The starting design is a helical minibinder of 84 residues, modelled against the FlgN protein of Crateriforma.

Starting design: MSRFLAWFLLALEIFELLREAGDGGPRADESSRRLDERFARFALSFADEIERELRRRPDPDSPEDREAREAIDALRAFARAVLR

Target: MTNPTWQQRVADYADRLAEINESIDLILDETRVGTINVKSEELKASQEALSAQVQNLQNMLAEREELLAADDAVGSGTTLRTRLISTRRIDDARLAKRLDEVGRQIEVTRERSVALFVCQYHLANLGQELIRLLSGSTGGDTYGHKIGKPDTTERGRGGGLFNEAA

Co-folded model of the target and the binder:
């Protein structure tokens, strides 16, 4: 029972981070399914779910800093993984491998998030439709010929930002 | 500010927090850097589009326009940190 070792606390950190990443991954998947029907209510639900995960990640970052600064931290280095590797112990190397596995899962999730943003950008025809979506009150078509060509024109009366209240 | 823009900024924050919390792996460093750079360039393009739209609007002091300028600043700060 007693006090958990530094390594036990790092293992718990890795497991909880993997759970948070899985939750984010699911939220992004649900958002992706709805990309062709980007609706205000669907985006609100995604925003609220992601906001909760921001809090969890901020807590994880604070915990990571505490682990790196702990009096009983082993090894040397600026990351949990490098400190574990530096001890040359088999059990520490296994834990470092666990951190690597979680890191790979995170990179997949980060790739999915970029792909989702790029996809939404293109599917919404973001040159013209982004101006309309940001405006929320845009009048008719400004000029379709602006698609695929950057153009700053003074005639964008229909432009604007998204309606927050929607 | 619109829900789309607010959602996008929140997801950007998660993108950053995941990288930091993930402690970084050696094999992912180059791939992770390319991903960050791709996203940073997208963020700059998006910020430029928002800024162009804001110049057309009649009331720069509206709450919506202030939120959009904050979003532009956040997008550009992210990109500067990545692309320097």

The binder's first helix lies along a largely hydrophobic stretch of the target's helices, with W7, L10, I14, L17 and L18 facing a surface that includes target I24, L50, V54 and L57. Its second helix sets L35, F39, F42 and F46 along target V114, F117 and Y121, while binder D36 forms a salt bridge with target R110.

All structures and binding effects here are computed, and none has been measured. Each mutant is made from the running best and compared with it, and swaps always refer to binder residues.

## Mutant 1

Does F8→Q + F46→E reduce the binder's affinity for the target?

Prediction: No, it raises it. F8 touches only target F117, whereas Q8 also hydrogen-bonds to that residue's backbone and reaches target Q120. E46 keeps the old contact with target Y121 and adds F117. Long polar side chains may suit this spot because they can lie against rings while offering a polar tip. The pose shifts and neither swap is tested alone, so the credit is shared. This becomes the running best.

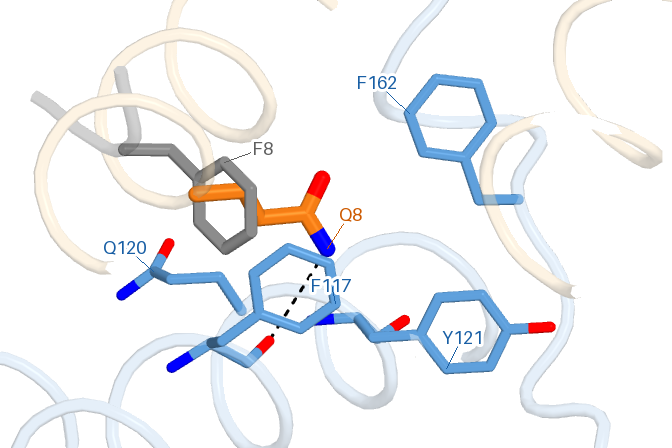
F8→Q near target F117, Q120 and Y121, with the old side chain in gray, the new one in orange and target residues in blue. Dashes in these pictures mark polar contacts in a single prediction; only those that persist from model to model count as bonds in the text.

## Mutant 2

What does A11→L do to binding?

Prediction: It strengthens binding. A11 in the first helix touches target L116 and F117, and leucine keeps both while extending to S113. The larger hydrophobic side chain probably fills space that alanine leaves empty. The gain comes even though binder Q8 loses its hydrogen bond. L11 joins Q8 and E46 in the running best.

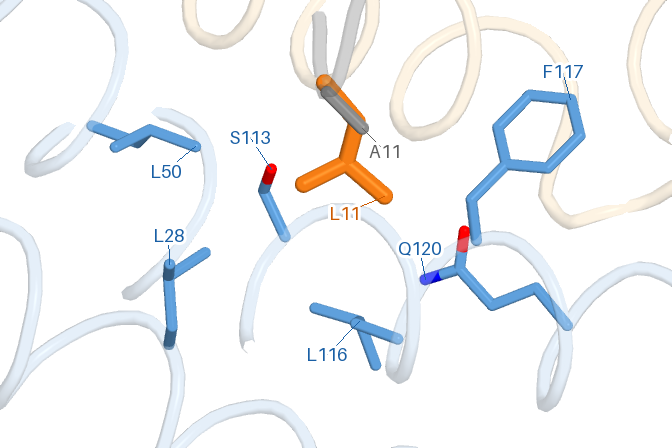
A11→L among target S113, L116 and F117.

## Mutant 3

What would you expect if L75→S were applied to the binder?

Prediction: Expect much weaker binding. L75 reaches from the third helix to target F117, while serine makes no lasting contact with the target. Binder F4 also comes away from target T35 and L123. The leucine may both cover the F117 ring and brace the binder's helices, jobs for which a small polar residue is poorly suited.

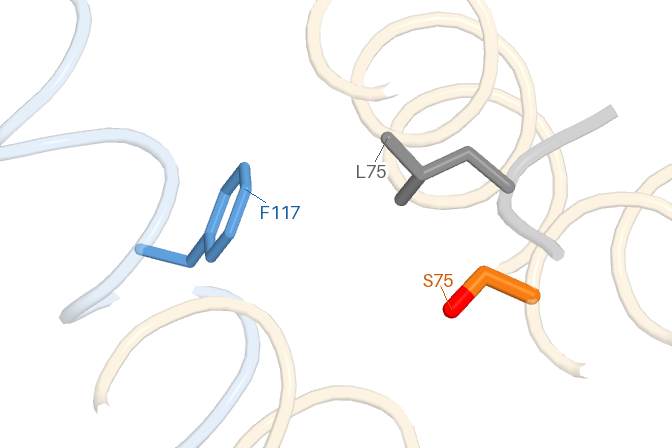
L75→S beside target F117.

## Mutant 4

If the binder carried Q8→Y + R19→E, would its binding get stronger?

Prediction: No, it would weaken greatly instead. Y8 keeps target F117 but loses Q120. In the first helix, E19 replaces an arginine lying close to target R110, turning a like-charge pairing into a salt bridge. Yet the pose shifts, and binder F4 and W7 lose target L123 and L116, respectively. Either swap could be responsible, and the new salt bridge does not rescue the pair.

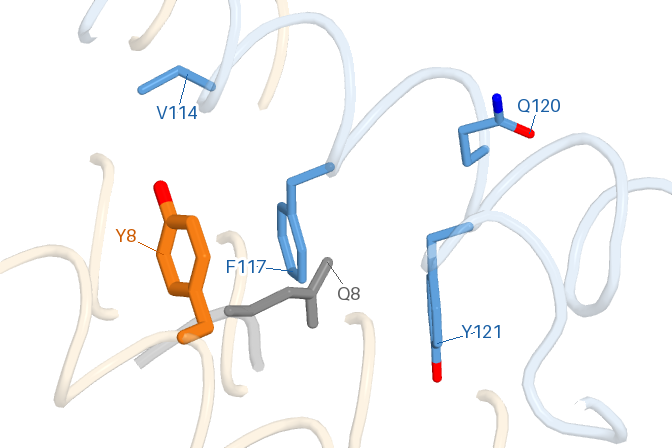
Q8→Y near target F117, Q120 and Y121.

## Mutant 5

Does W7→V reduce the binder's affinity?

Prediction: Yes, it reduces it sharply. W7 spans target T31, S46, Q47, L50, L116 and Q120 and hydrogen-bonds to the backbone of L43. Valine touches only target L50 and S51, and the binder adopts a different pose. A large ring seems necessary to bridge these target helices and hold the binder in place.

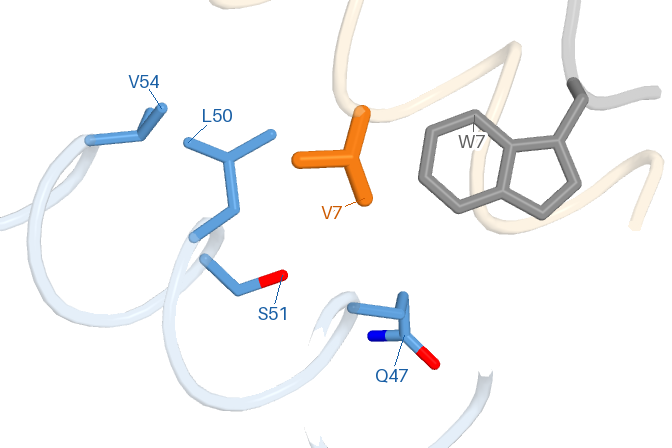
W7→V near target Q47, L50 and S51, with the earlier binder overlaid on the mutant's pose.

## Mutant 6

What does Q8→W + E46→W do to binding?

Prediction: It weakens binding greatly. W8 keeps target F117 and trades Q120 for S113 and L116, while W46 touches target F117 and Y121 just as glutamate does. The pose shifts, and binder F4 loses target T35 and L123. Two bulky rings may crowd the area around F117, though their separate effects are unknown.

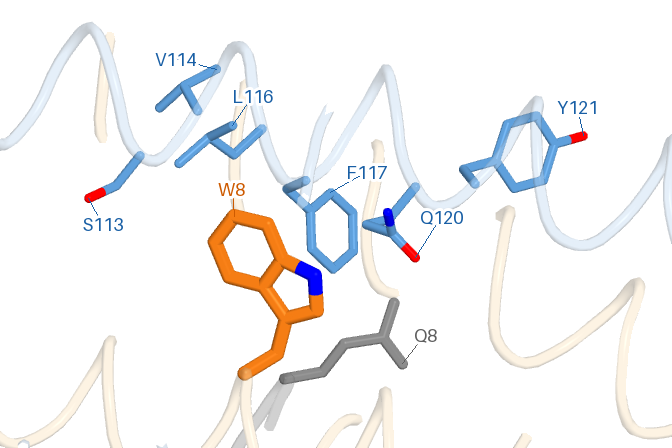
Q8→W near target S113, L116, F117 and Q120.

## Mutant 7

What would you expect from L11→D + E49→Y?

Prediction: Expect far weaker binding. D11 hydrogen-bonds to target S113 but gives up leucine's contacts with L116 and F117. In the second helix, Y49 rests against target Q128 in place of glutamate's salt bridge with R132. Putting a charge into the hydrophobic site at position 11 is a plausible cause, although the swap at 49 may contribute.

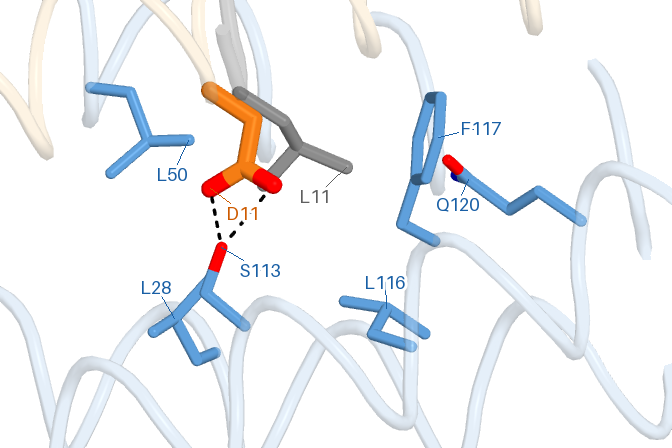
L11→D among target S113, L116 and F117.

## Mutant 8

If the binder carried R19→D, would it bind more tightly?

Prediction: No, binding would be much weaker. R19 lies against target R110 despite their shared charge, so an acid might look like a better partner. With aspartate, however, no reliable binding arrangement emerges, leaving no new contacts to interpret. Arginine's long side chain and its greater tendency to form helix may matter more than the repulsion.

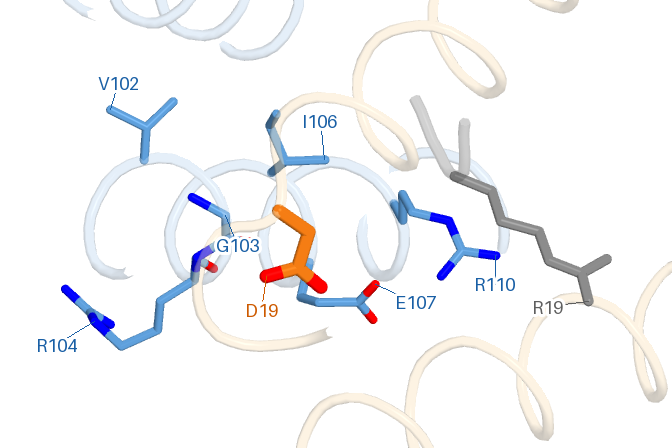
R19→D near target I106, E107 and R110, with the mutant overlaid on the earlier design's pose.

## Mutant 9

Does P26→A reduce the binder's affinity?

Prediction: No, it leaves it about as is. P26 sits in a loop and only grazes target R81, and alanine has no consistent target contact. This proline apparently contributes little to the interface. The running best keeps P26.

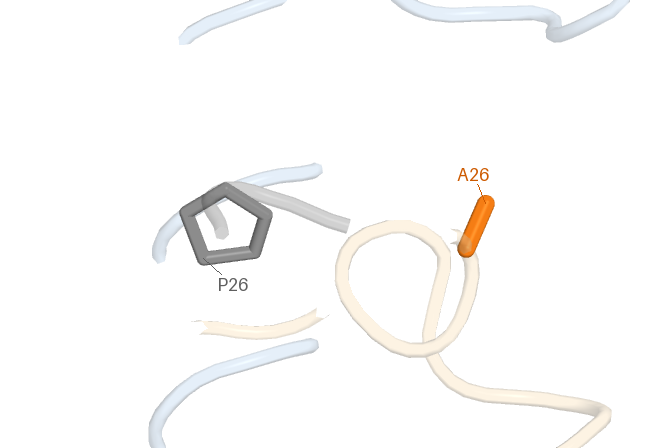
P26→A, with the earlier binder overlaid on the mutant's pose and no target residue near enough to draw.

## Mutant 10

What does L18→Q + F39→Y do to binding?

Prediction: It weakens binding substantially. L18 nestles among target I24, L57, I106, T109 and R110. Glutamine keeps most of these neighbours and hydrogen-bonds to target N21, but loses T109. Y39 touches target V114 and F117 as phenylalanine does, and the pose shifts. Both swaps bring polar groups into largely hydrophobic surroundings, where shedding their water may cost more than the hydrogen bond repays.

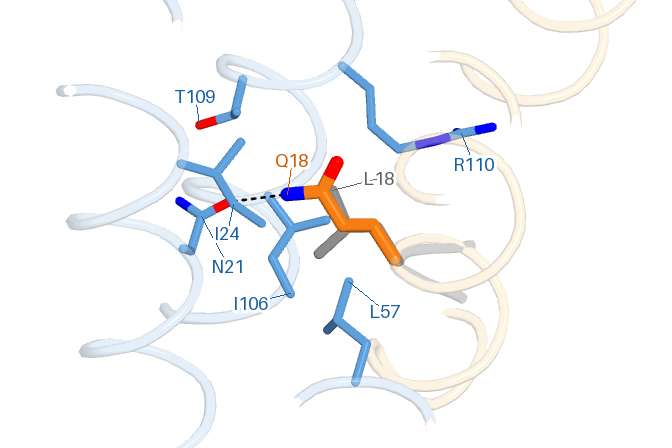
L18→Q among target N21, I24, L57 and I106.

## Mutant 11

What would you expect if the binder were given W7→Y + P26→L?

Prediction: Expect roughly unchanged binding. Y7 keeps much of tryptophan's footprint, including target Q47, L50 and L116, and hydrogen-bonds to T31 and S46 instead of the L43 backbone. In the loop, L26 touches target G103. Alongside the valine result, this suggests that position 7 needs a large aromatic ring, though not necessarily tryptophan. Neither swap is carried forward.

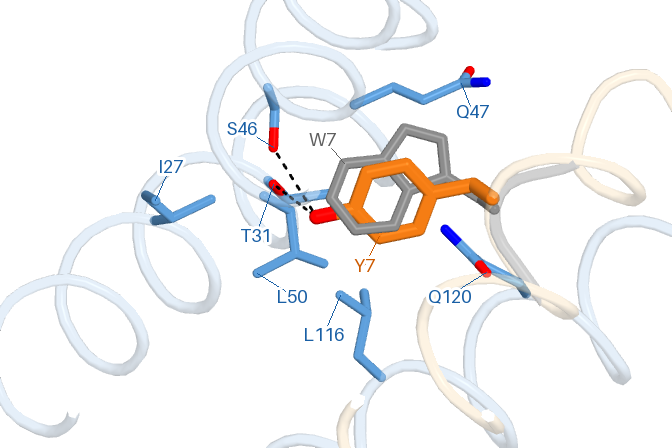
W7→Y near target T31, S46, L50 and L116.

## Mutant 12

If the binder carried F4→V + G22→I, would binding get stronger?

Prediction: No, it would weaken markedly. F4, near the start of the first helix, contacts target T35, Q120 and L123, whereas valine only brushes L43. At the helix's other end, G22 hardly meets target I106, while isoleucine presses against target L17, L99, V102, G103 and I106. The pose shifts. Losing the ring, wedging in the isoleucine, or both could explain the decline.

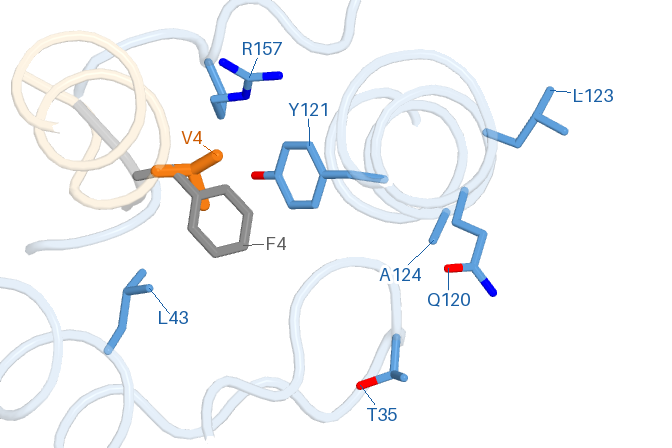
F4→V near target T35, L43, Q120 and L123.

## Mutant 13

Does R52→Q lower the binder's affinity?

Prediction: No, it stays about the same. R52 in the second helix sits near the like-charged target R132. Glutamine removes that pairing but finds no stable partner on the target. Any repulsion at this edge is probably mild, and the running best keeps R52.

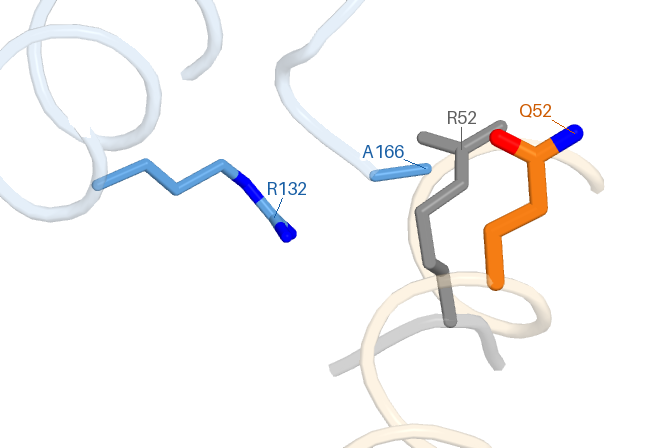
R52→Q near target R132 and A166.

## Mutant 14

What does L10→M + F39→K do to binding?

Prediction: It weakens binding greatly. M10 meets the same target residues as leucine: Q47, L50 and S51. K39 retains target V114 but loses F117, and the pose shifts. Replacing a ring with a charged side chain on this hydrophobic patch looks the likelier cause, but neither swap is isolated.

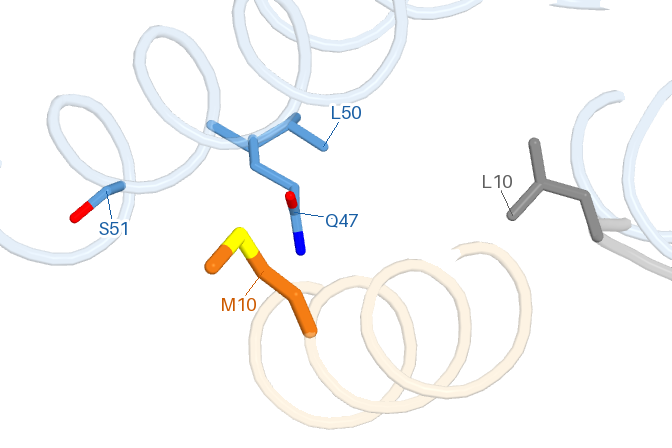
L10→M near target Q47, L50 and S51, with the earlier binder overlaid on the mutant's pose.

## Mutant 15

What would you expect from F4→E?

Prediction: Expect much weaker binding. Glutamate holds none of phenylalanine's contacts with target T35, Q120 and L123, and a salt bridge gained between binder D23 and target R64 does not compensate. This single swap shows that position 4 matters in its own right. As the valine mutant also suggests, a large hydrophobic ring probably secures this end of the helix.

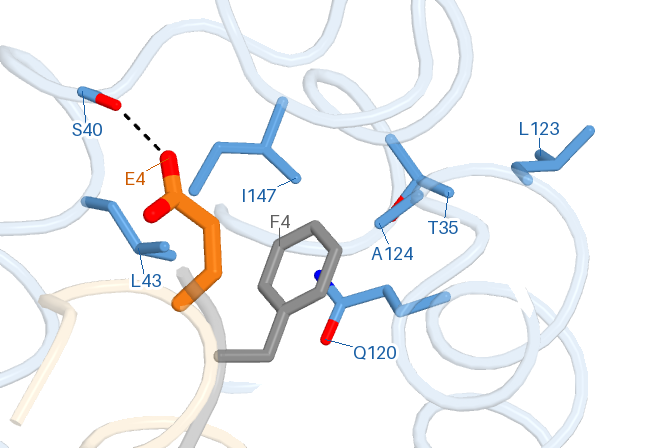
F4→E near target T35, Q120 and L123.

## Mutant 16

With R19→V + A21→K, would the binder's affinity rise?

Prediction: No, it would fall steeply. In the running best, R19 lies against target R110 and the backbone of A21 hydrogen-bonds to target R64. The mutant cannot be placed on the target with any certainty, so contacts cannot explain the loss. Every replacement of R19 so far fares badly, though the lysine may also do harm here.

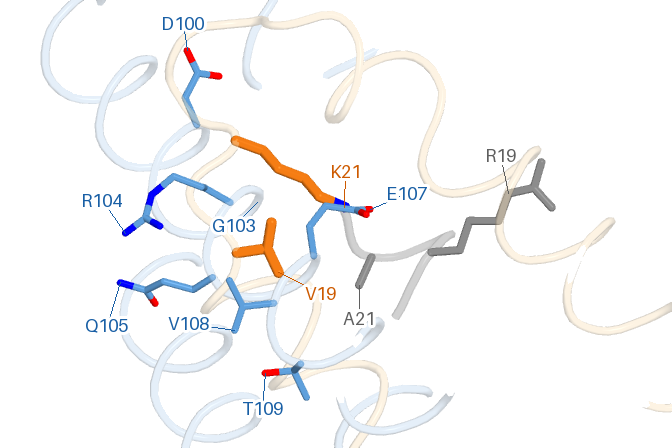
R19→V + A21→K near target G103, R104 and E107, with the mutant overlaid on the earlier design's pose.

## Mutant 17

Does D23→Q reduce the binder's affinity?

Prediction: Yes, it reduces it considerably. At the end of the first helix, aspartate and glutamine both make only glancing contact with target R64, so the contacts do not account for the drop. The negative charge may help at a distance, or aspartate may stabilize the local backbone.

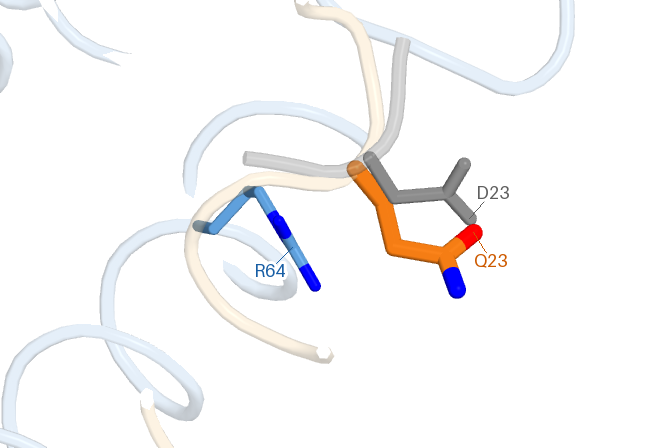
D23→Q beside target R64.

## Mutant 18

What does S45→L + E49→R do to binding?

Prediction: It strengthens binding. In the second helix, L45 offers target Y121 a larger hydrophobic surface than serine does. R49 gives up glutamate's salt bridge with target R132 and lies along Y121, A124 and N125. Better coverage around the tyrosine plausibly outweighs the lost charge pair, though the credit cannot be divided between the swaps. Both enter the running best.

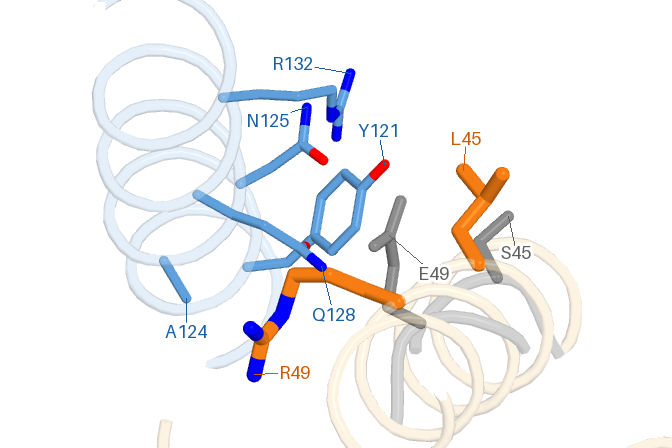
S45→L + E49→R near target Y121, A124, N125 and R132.

## What the target favors

The best design overall is mutant 18, which carries F8→Q + A11→L + S45→L + F46→E + E49→R and is predicted to bind far better than the starting design.

Final design: MSRFLAWQLLLLEIFELLREAGDGGPRADESSRRLDERFARFALLEADRIERELRRRPDPDSPEDREAREAIDALRAFARAVLR

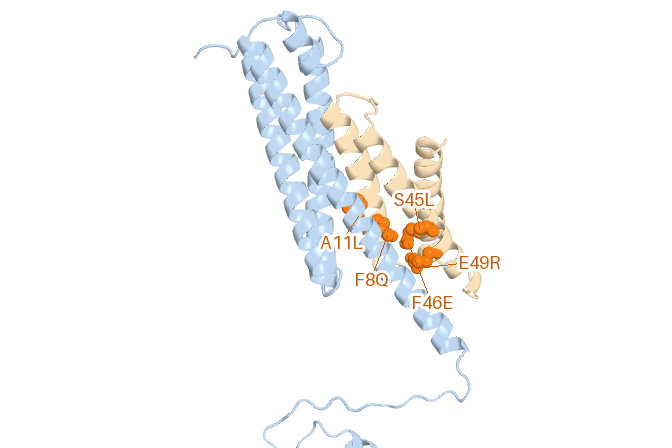
The whole final complex, with the target in pale blue, the binder in pale orange and side chains that differ from the start as orange spheres.

The predictions favor a first helix anchored by large rings: phenylalanine at binder position 4, against target T35 and L123, and tryptophan or perhaps tyrosine at 7, against target L50 and L116. Leucine suits position 11, and binder L10, I14, L17 and L18 continue the hydrophobic face, though their individual contributions are untested.

Target F117 and Y121 form the other focus. Binder F39, F42 and L75 supply hydrophobic cover there, while the pairs Q8 with E46 and L45 with R49 each improve predicted binding. Binder R19 and D23 are best retained even though their contacts do not show why, whereas positions 26 and 52 tolerate the swaps tried.

The predictions argue against shrinking the anchors or L75 and, less firmly because those swaps come in pairs, against bulky rings at 8 and 46 or polar groups at 11, 18 and 39. A new hydrogen bond or salt bridge is no assurance of a gain, and this target appears to reward well-fitted hydrophobic contact more.